# Side-chain requirements for a nanobody against a helical surface of FAM136A

The chosen site on the Eimeriidae protein FAM136A posed a problem of mixed chemistry. Its helices presented greasy phenylalanine and aliphatic side chains among glutamines and charged residues, so a binder had to cover hydrocarbon without stranding the polar groups alongside. All structures and binding changes described here were predicted by computation, and none was measured.

Target sequence: MASLEETAKVFQGKFESMIRDITILSLPMQKKAFQCCVSCFDSHKGEPENIAECIGQCHEPSQAFNRVLQREVEGLQTTIESCQKICFNRIAPKLESASSQREKTALEEEKDACFVQCFNNGIPVIAEISGRLRRRVAN

Starting nanobody (VHH): EVQLQASGGGLVQAGGSLRLSCAASRSLGDGWIRGWYRQAPGKQRELVASITYEGITKYPDSVKGRFAISRDNAENTVYLQMNSLKPEDTAVYYCNTSWRGHFGFWGQGTQVTVSS

Predicted complex (target, then binder):
């Protein structure tokens, strides 16, 4: 069974890869926003307040996508943290009452195994988030 | 996966300076925050500096004006310049990165010891 450190690194790698892939996929949206901004100067020549409002509207699709991305990541973090909190709350009282080093070591190993399961269960959630985000960018 | 390598720790006299480095194994762009934390024996790990991709920095009051974080995007490295060091700055210093504060990646710690 992979160690807690190894499992956490796998999870972090998949999370980092999702962020990188989604960022790359969003680049056409970002380019389109800047092309829209350039057009604002043509459409509202000499009208600085109208240009500013136009530019703000150009960025709305990217801003909306970034809000969705932020919400998905926050949900993932809450999921992992809630799982780890359950692990800790189950084991912490046993550690306080442990009387031998052997018992303490076994409880620490049990805690680590519980955290490993949290990360392993979180990896499919990353894939689900990626799928939702990819569909969102396509629309 | 991103790997972080911290270096530059050591022993220094009170009032002295030290510069820590943290290299990342690949480029970290918009959204990724780089940070330095420290942990003294018996204490909780605390933030000492952070910097966004755009260069916006944050410091707790305990180090503000003495510590400066900087970022070299071409080398994927952040630095912590520590000036006017005090014995209470003695700790293991860790660098990390997180995406907008989420899912931090941690480097191994580097020991900083400030003697009086």

Residues are numbered sequentially along each chain, without an antibody numbering scheme. In the starting model, the binder's CDR3 loop supplied most of the interface. Its Trp99 and Phe103 covered the target's hydrophobic residues around Phe15 and Val73, while its His102 hydrogen-bonded to the target's Gln70 and Gln77. From CDR1, Trp32 lay against the target's Phe15, Glu16 and Ile19, and Arg26 formed a salt bridge with the target's Glu16.

Every change below was made in the binder and compared with the current lead, the best design at that point.

## 1. Gly104→Ala

When Gly104→Ala was introduced in CDR3, the predicted complex was tighter. The glycine backbone had hydrogen-bonded to the target's Gln12, whereas alanine made no lasting contact. The backbone of the adjacent Phe103, however, gained a hydrogen bond to the target's Gln77. Alanine restricts backbone motion and may have settled the loop in a favorable shape. This mutant became the current lead.

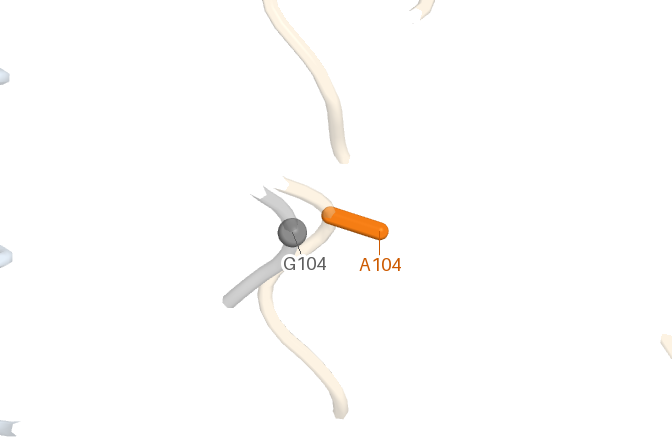
Gly104→Ala, with no target residue near enough to draw; close-ups show old side chains in gray, new ones in orange and target residues in blue. Throughout, dashed lines are the polar contacts of just the one model drawn; the text follows the consensus of the predictions, so the two can differ.

## 2. Tyr53→Lys

The model estimated that Tyr53→Lys, in CDR2, greatly diminished binding, and the mutant could not be placed reliably on the target. The tyrosine had made no persistent target contact, so the interface did not explain the loss. The lead kept Tyr53.

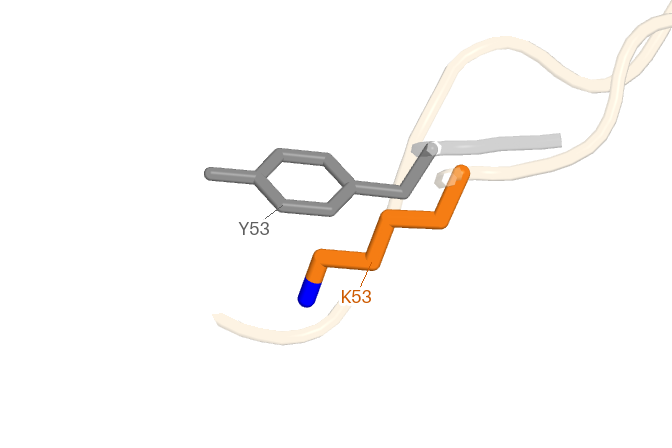
Tyr53→Lys overlaid on the lead's pose, with no target residue near enough to draw.

## 3. Arg26→His and Phe105→Ser

As a result of Arg26→His in CDR1 and Phe105→Ser in CDR3, predicted affinity increased. Arg26 had sat near the target's like-charged Arg20, which the largely neutral histidine only grazed. Phe105 had rested against the target's Gln12 and Phe15, whereas serine hydrogen-bonded to Gln12 and Glu16.

Elsewhere, the binder's Arg100 gained a hydrogen bond to the target's Gln70 as His102 lost its own, and the Phe103 backbone bonded to Gln12. The binder's Glu1 and Val2 gave up contacts with the target's Lys9 and Gln12, respectively. Reduced repulsion and better polar pairing could each have helped, but their contributions were not separated. Both changes were carried forward in the new lead.

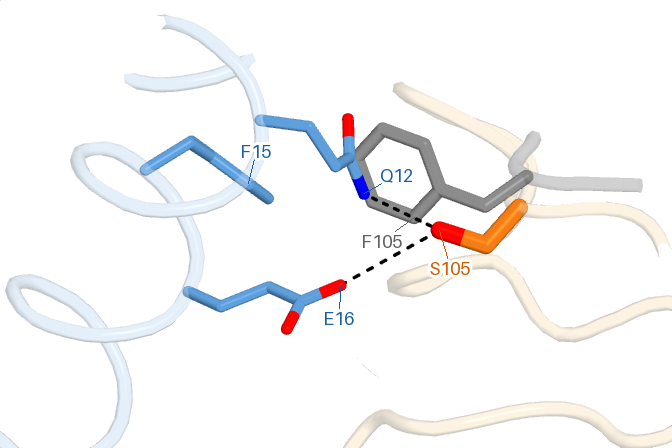
Phe105→Ser beside the target's Gln12, Phe15 and Glu16.

## 4. Arg100→Ile and Phe103→Leu

Introduced into the current lead, Arg100→Ile and Phe103→Leu produced a large predicted loss in binding, with no dependable pose. Isoleucine could not reproduce the arginine's hydrogen bond to the target's Gln70. Leucine offered less surface than the ring that had touched the target's Phe11, Phe15, Val73, Leu76 and Gln77. Either change might have been responsible, and neither was kept.

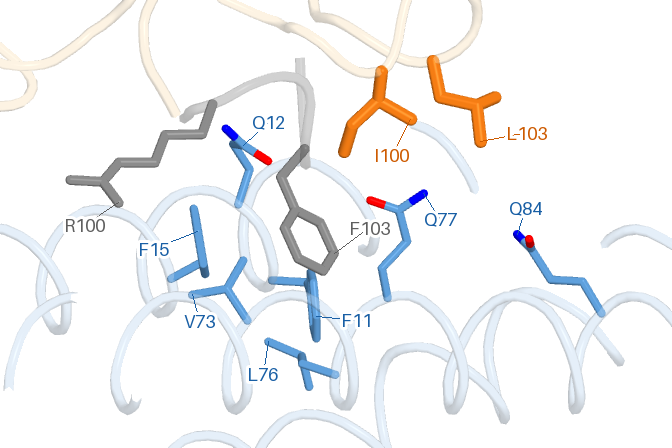
Arg100→Ile and Phe103→Leu overlaid on the lead's pose, near the target's Phe11, Phe15, Val73, Leu76 and Gln77.

## 5. Arg100→Thr and His102→Glu

Arg100→Thr with His102→Glu, compared with the current lead, left a wide advantage in predicted binding to the lead. The mutant's placement was uncertain. His102 had lain along the target's Val73 and Glu74 and hydrogen-bonded to Gln77. A glutamate there may have been repelled by Glu74, while threonine probably fell short of the target's Gln70.

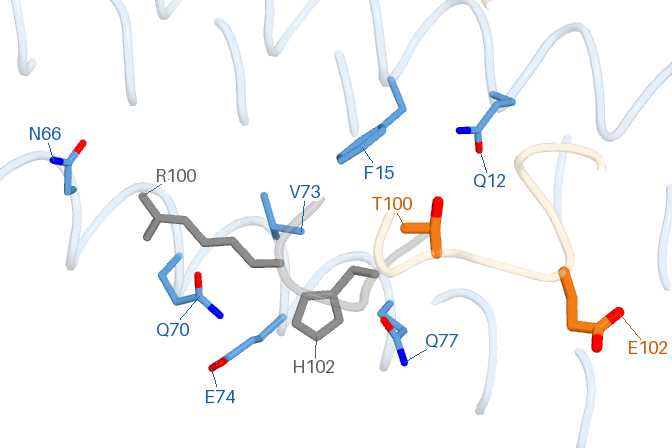
Arg100→Thr and His102→Glu overlaid on the lead's pose, near the target's Gln70, Val73, Glu74 and Gln77.

## 6. Trp99→Ile

With Trp99→Ile, the binder was expected to bind far less tightly, and no credible pose emerged. The indole had spanned the target's Phe15, Ile19, Leu69, Gln70 and Val73. Since isoleucine is also hydrophobic, the loss suggested that this patch needed the breadth of the ring as well as its nonpolar character.

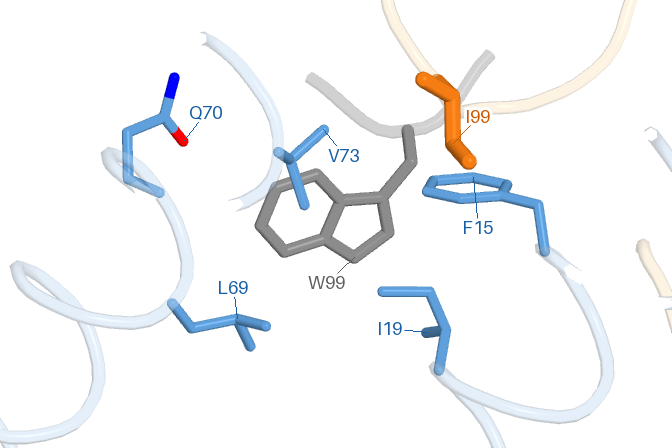
Trp99→Ile overlaid on the lead's pose, among the target's Phe15, Ile19, Leu69, Gln70 and Val73.

## 7. Phe103→Trp

When Phe103→Trp was introduced, the modelled complex was much weaker and its geometry unreliable. The phenyl ring had nestled among the target's Phe11, Phe15, Val73 and Leu76. Tryptophan preserved aromaticity but was plausibly too bulky for that space.

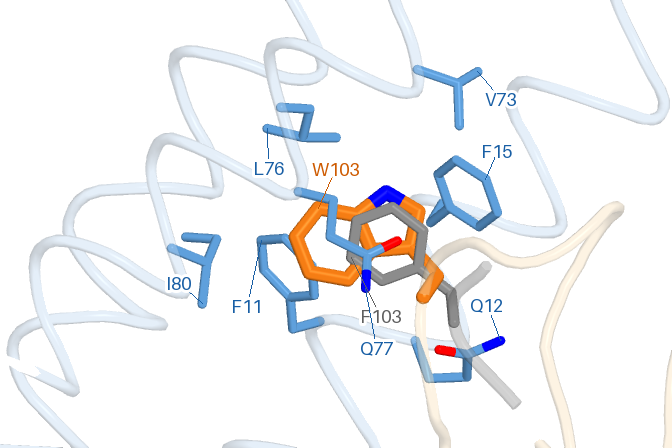
Phe103→Trp beside the target's Phe11, Phe15, Val73, Leu76 and Gln77.

## 8. Arg100→Ser

The model estimated that Arg100→Ser sharply diminished binding, leaving the pose unresolved. This single change showed that the arginine mattered in its own right, perhaps because serine was too short to reach the target's Gln70. Earlier designs had carried Arg100 without that hydrogen bond, however, so its charge or its influence on the loop may also have counted.

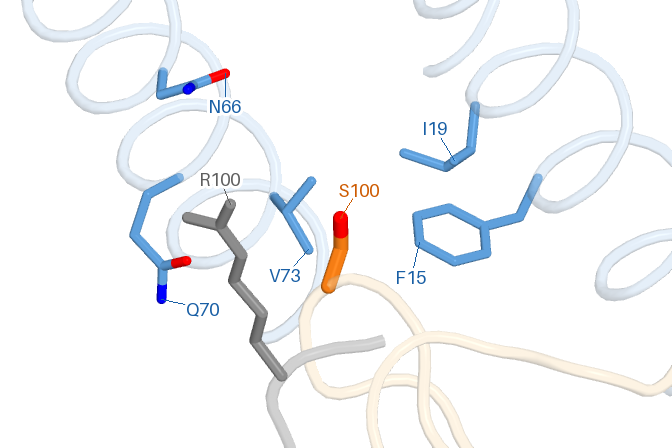
Arg100→Ser overlaid on the lead's pose, near the target's Asn66, Gln70 and Val73.

## 9. Trp99→Tyr and Phe103→Trp

As a result of Trp99→Tyr and Phe103→Trp, predicted affinity fell steeply, and the binder had no well-defined position. The pair put a smaller ring where the lead met the target's Ile19 and Leu69, and a larger one where it met Phe11 and Leu76. Phe103→Trp had been very damaging alone, so Tyr99 could be judged only as providing no rescue.

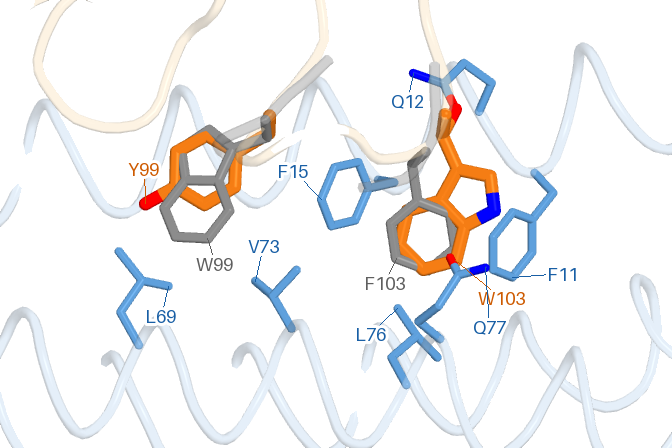
Trp99→Tyr and Phe103→Trp beside the target's Phe11, Phe15, Leu69, Val73 and Leu76.

## 10. Phe103→Ile

Introduced into the current lead, Phe103→Ile produced a severe loss in computed binding, without a trustworthy pose. A short, branched side chain probably could not fill the space between the target's Phe11, Phe15 and Leu76. Together with the tryptophan mutant, this pointed to a close match of size and shape at position 103.

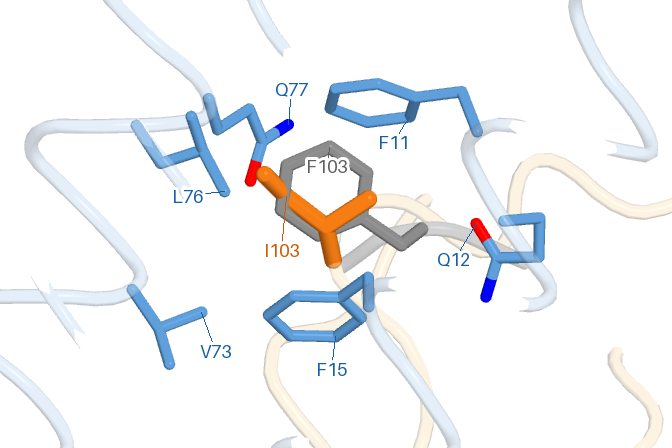
Phe103→Ile beside the target's Phe11, Phe15, Val73 and Leu76.

## 11. Gly101→Ser and His102→Asn

Gly101→Ser with His102→Asn, set against the current lead, gave the lead a large advantage in predicted binding. No arrangement of this complex was convincing. Gly101 had only brushed the target's Gln77, but a side chain there could have strained the loop. Asparagine could still form hydrogen bonds, yet lacked the ring that had lain over the target's Val73 and Glu74. The effects could not be disentangled.

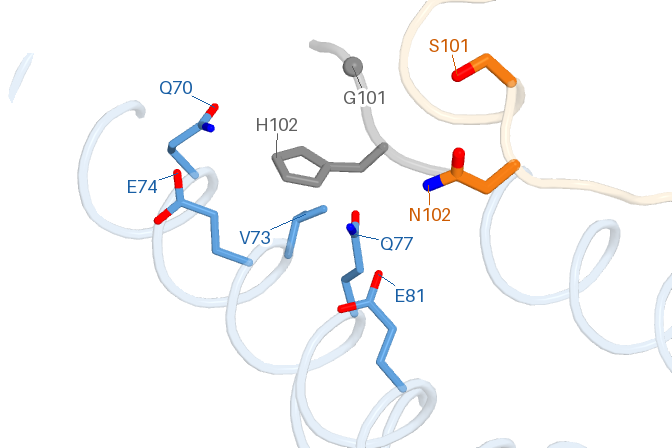
Gly101→Ser and His102→Asn overlaid on the lead's pose, near the target's Val73, Glu74 and Gln77.

## 12. Trp32→Tyr and Arg100→Phe

With Trp32→Tyr in CDR1 and Arg100→Phe in CDR3, the binder was expected to bind far less tightly. It also adopted a different pose. Trp32 had rested on the target's Glu16 and Ile19, whereas Tyr32 hydrogen-bonded to Gln77 and Glu81. Position 100 left the target's Gln70 and, as phenylalanine, met Phe11, Gln12, Phe15 and Phe119. These contacts looked chemically reasonable but apparently did not compensate for the original arrangement.

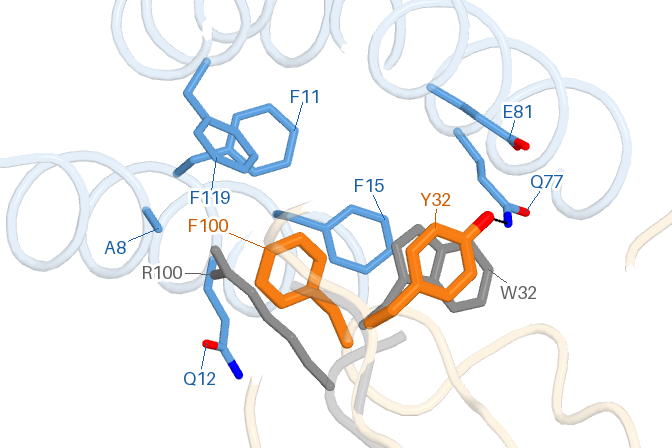
Trp32→Tyr and Arg100→Phe, with the lead overlaid on the mutant's pose, near the target's Phe11, Phe15, Gln77, Glu81 and Phe119.

## 13. Gly101→Asn

When Gly101→Asn was introduced, the predicted complex was much weaker. The binder shifted, and asparagine made only glancing contact with the target's Phe15, Val73 and Gln77. The target's Gln70 lost both its contact with Trp99 and its hydrogen bond to Arg100. Glycine, despite scarcely touching the target, probably allowed a loop shape that positioned these neighbors.

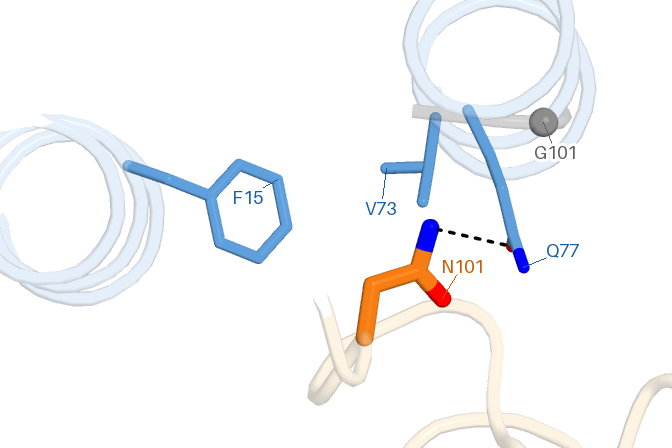
Gly101→Asn, with the lead overlaid on the mutant's pose, near the target's Phe15, Val73 and Gln77.

## 14. Ser105→Tyr

The model estimated that Ser105→Tyr greatly diminished binding. Serine's hydrogen bonds to the target's Gln12 and Glu16 gave way to simple contact with Gln12, and the Phe103 backbone lost its bond to that glutamine. Tyrosine also carries a hydroxyl, but presumably held it too far from the backbone to serve the same partners.

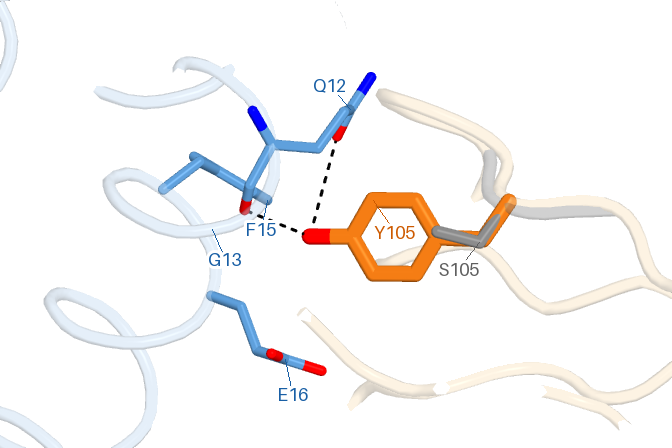
Ser105→Tyr beside the target's Gln12, Gly13, Phe15 and Glu16.

## 15. Ser105→Met

As a result of Ser105→Met, predicted affinity decreased, though less than with tyrosine. Methionine likewise leaned on the target's Gln12 without replacing serine's hydrogen bonds. The binder's Glu1 lost contact with Gln12, while His102 regained its bond to the target's Gln70. Methionine's flexibility may have softened the cost, but the lead retained serine.

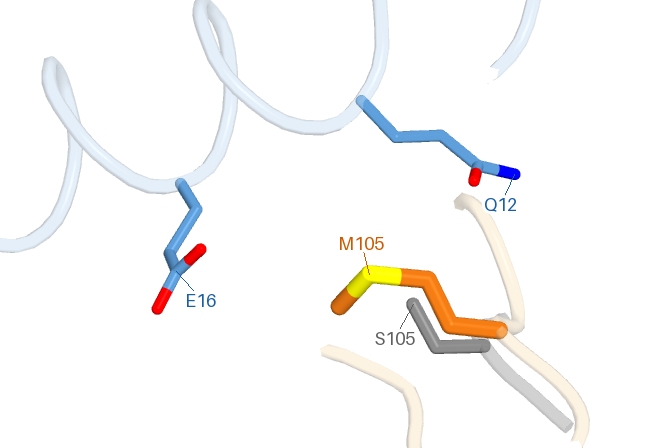
Ser105→Met beside the target's Gln12 and Glu16.

## 16. Trp99→Val and Phe103→Met

Introduced into the current lead, Trp99→Val and Phe103→Met produced a heavy predicted loss in binding, and the pose could not be established. The pair removed both rings that had covered the target's Phe15 and Val73. Smaller nonaromatic side chains probably left this surface poorly filled, although neither change was tested alone.

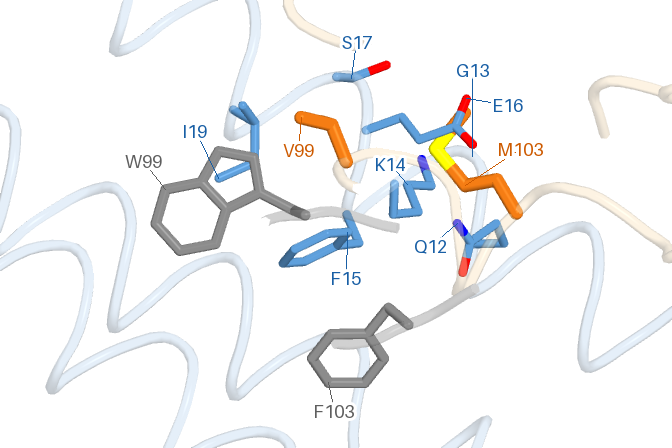
Trp99→Val and Phe103→Met overlaid on the lead's pose, near the target's Gln12, Phe15, Glu16 and Ile19.

## 17. Arg100→Thr and Phe103→Tyr

Arg100→Thr with Phe103→Tyr, weighed against the current lead, left predicted binding strongly in the lead's favor. The mutant's position remained in doubt. Tyrosine may have pushed a hydroxyl into the nonpolar space by the target's Phe11 and Leu76. Yet losing the arginine that bonded to the target's Gln70 could have sufficed, as the Arg100→Ser mutant suggested.

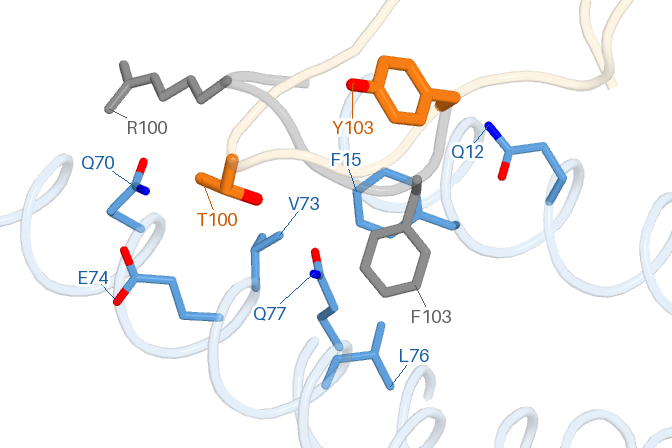
Arg100→Thr and Phe103→Tyr overlaid on the lead's pose, near the target's Phe15, Gln70, Val73 and Leu76.

## What the target asked of a binder

The best design was mutant 3, which carried Arg26→His, Gly104→Ala and Phe105→Ser. It was predicted to bind far better than the starting nanobody, and its interface was modelled with confidence.

Final sequence: EVQLQASGGGLVQAGGSLRLSCAASHSLGDGWIRGWYRQAPGKQRELVASITYEGITKYPDSVKGRFAISRDNAENTVYLQMNSLKPEDTAVYYCNTSWRGHFASWGQGTQVTVSS

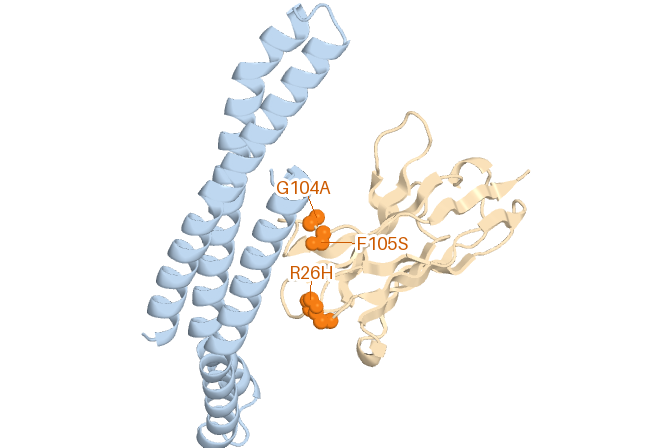
The final complex, with the target in pale blue, the binder in pale orange and side chains that differ from the start as orange spheres.

The predictions favored an aromatic core of closely matched shape: the binder's broad Trp99 across the target's Phe15, Ile19, Leu69 and Val73, and its Phe103 among Phe11, Phe15, Val73 and Leu76. Around this core they favored the long, polar Arg100 toward the target's Gln70 and the small hydroxyl of Ser105 at Gln12 and Glu16. The binder's His102, bonded to the target's Gln77, and Trp32, against Glu16 and Ile19, also carried the interface, although neither was changed alone.

Within the loop, the predictions preferred glycine at 101 and alanine at 104. They argued against shrinking Trp99, resizing Phe103, replacing Arg100, adding bulk at 101 or 105, and substituting lysine for Tyr53 despite its lack of steady contact. Keeping positive charge away from the target's Arg20 was consistent with the computed gain, but that benefit was never isolated.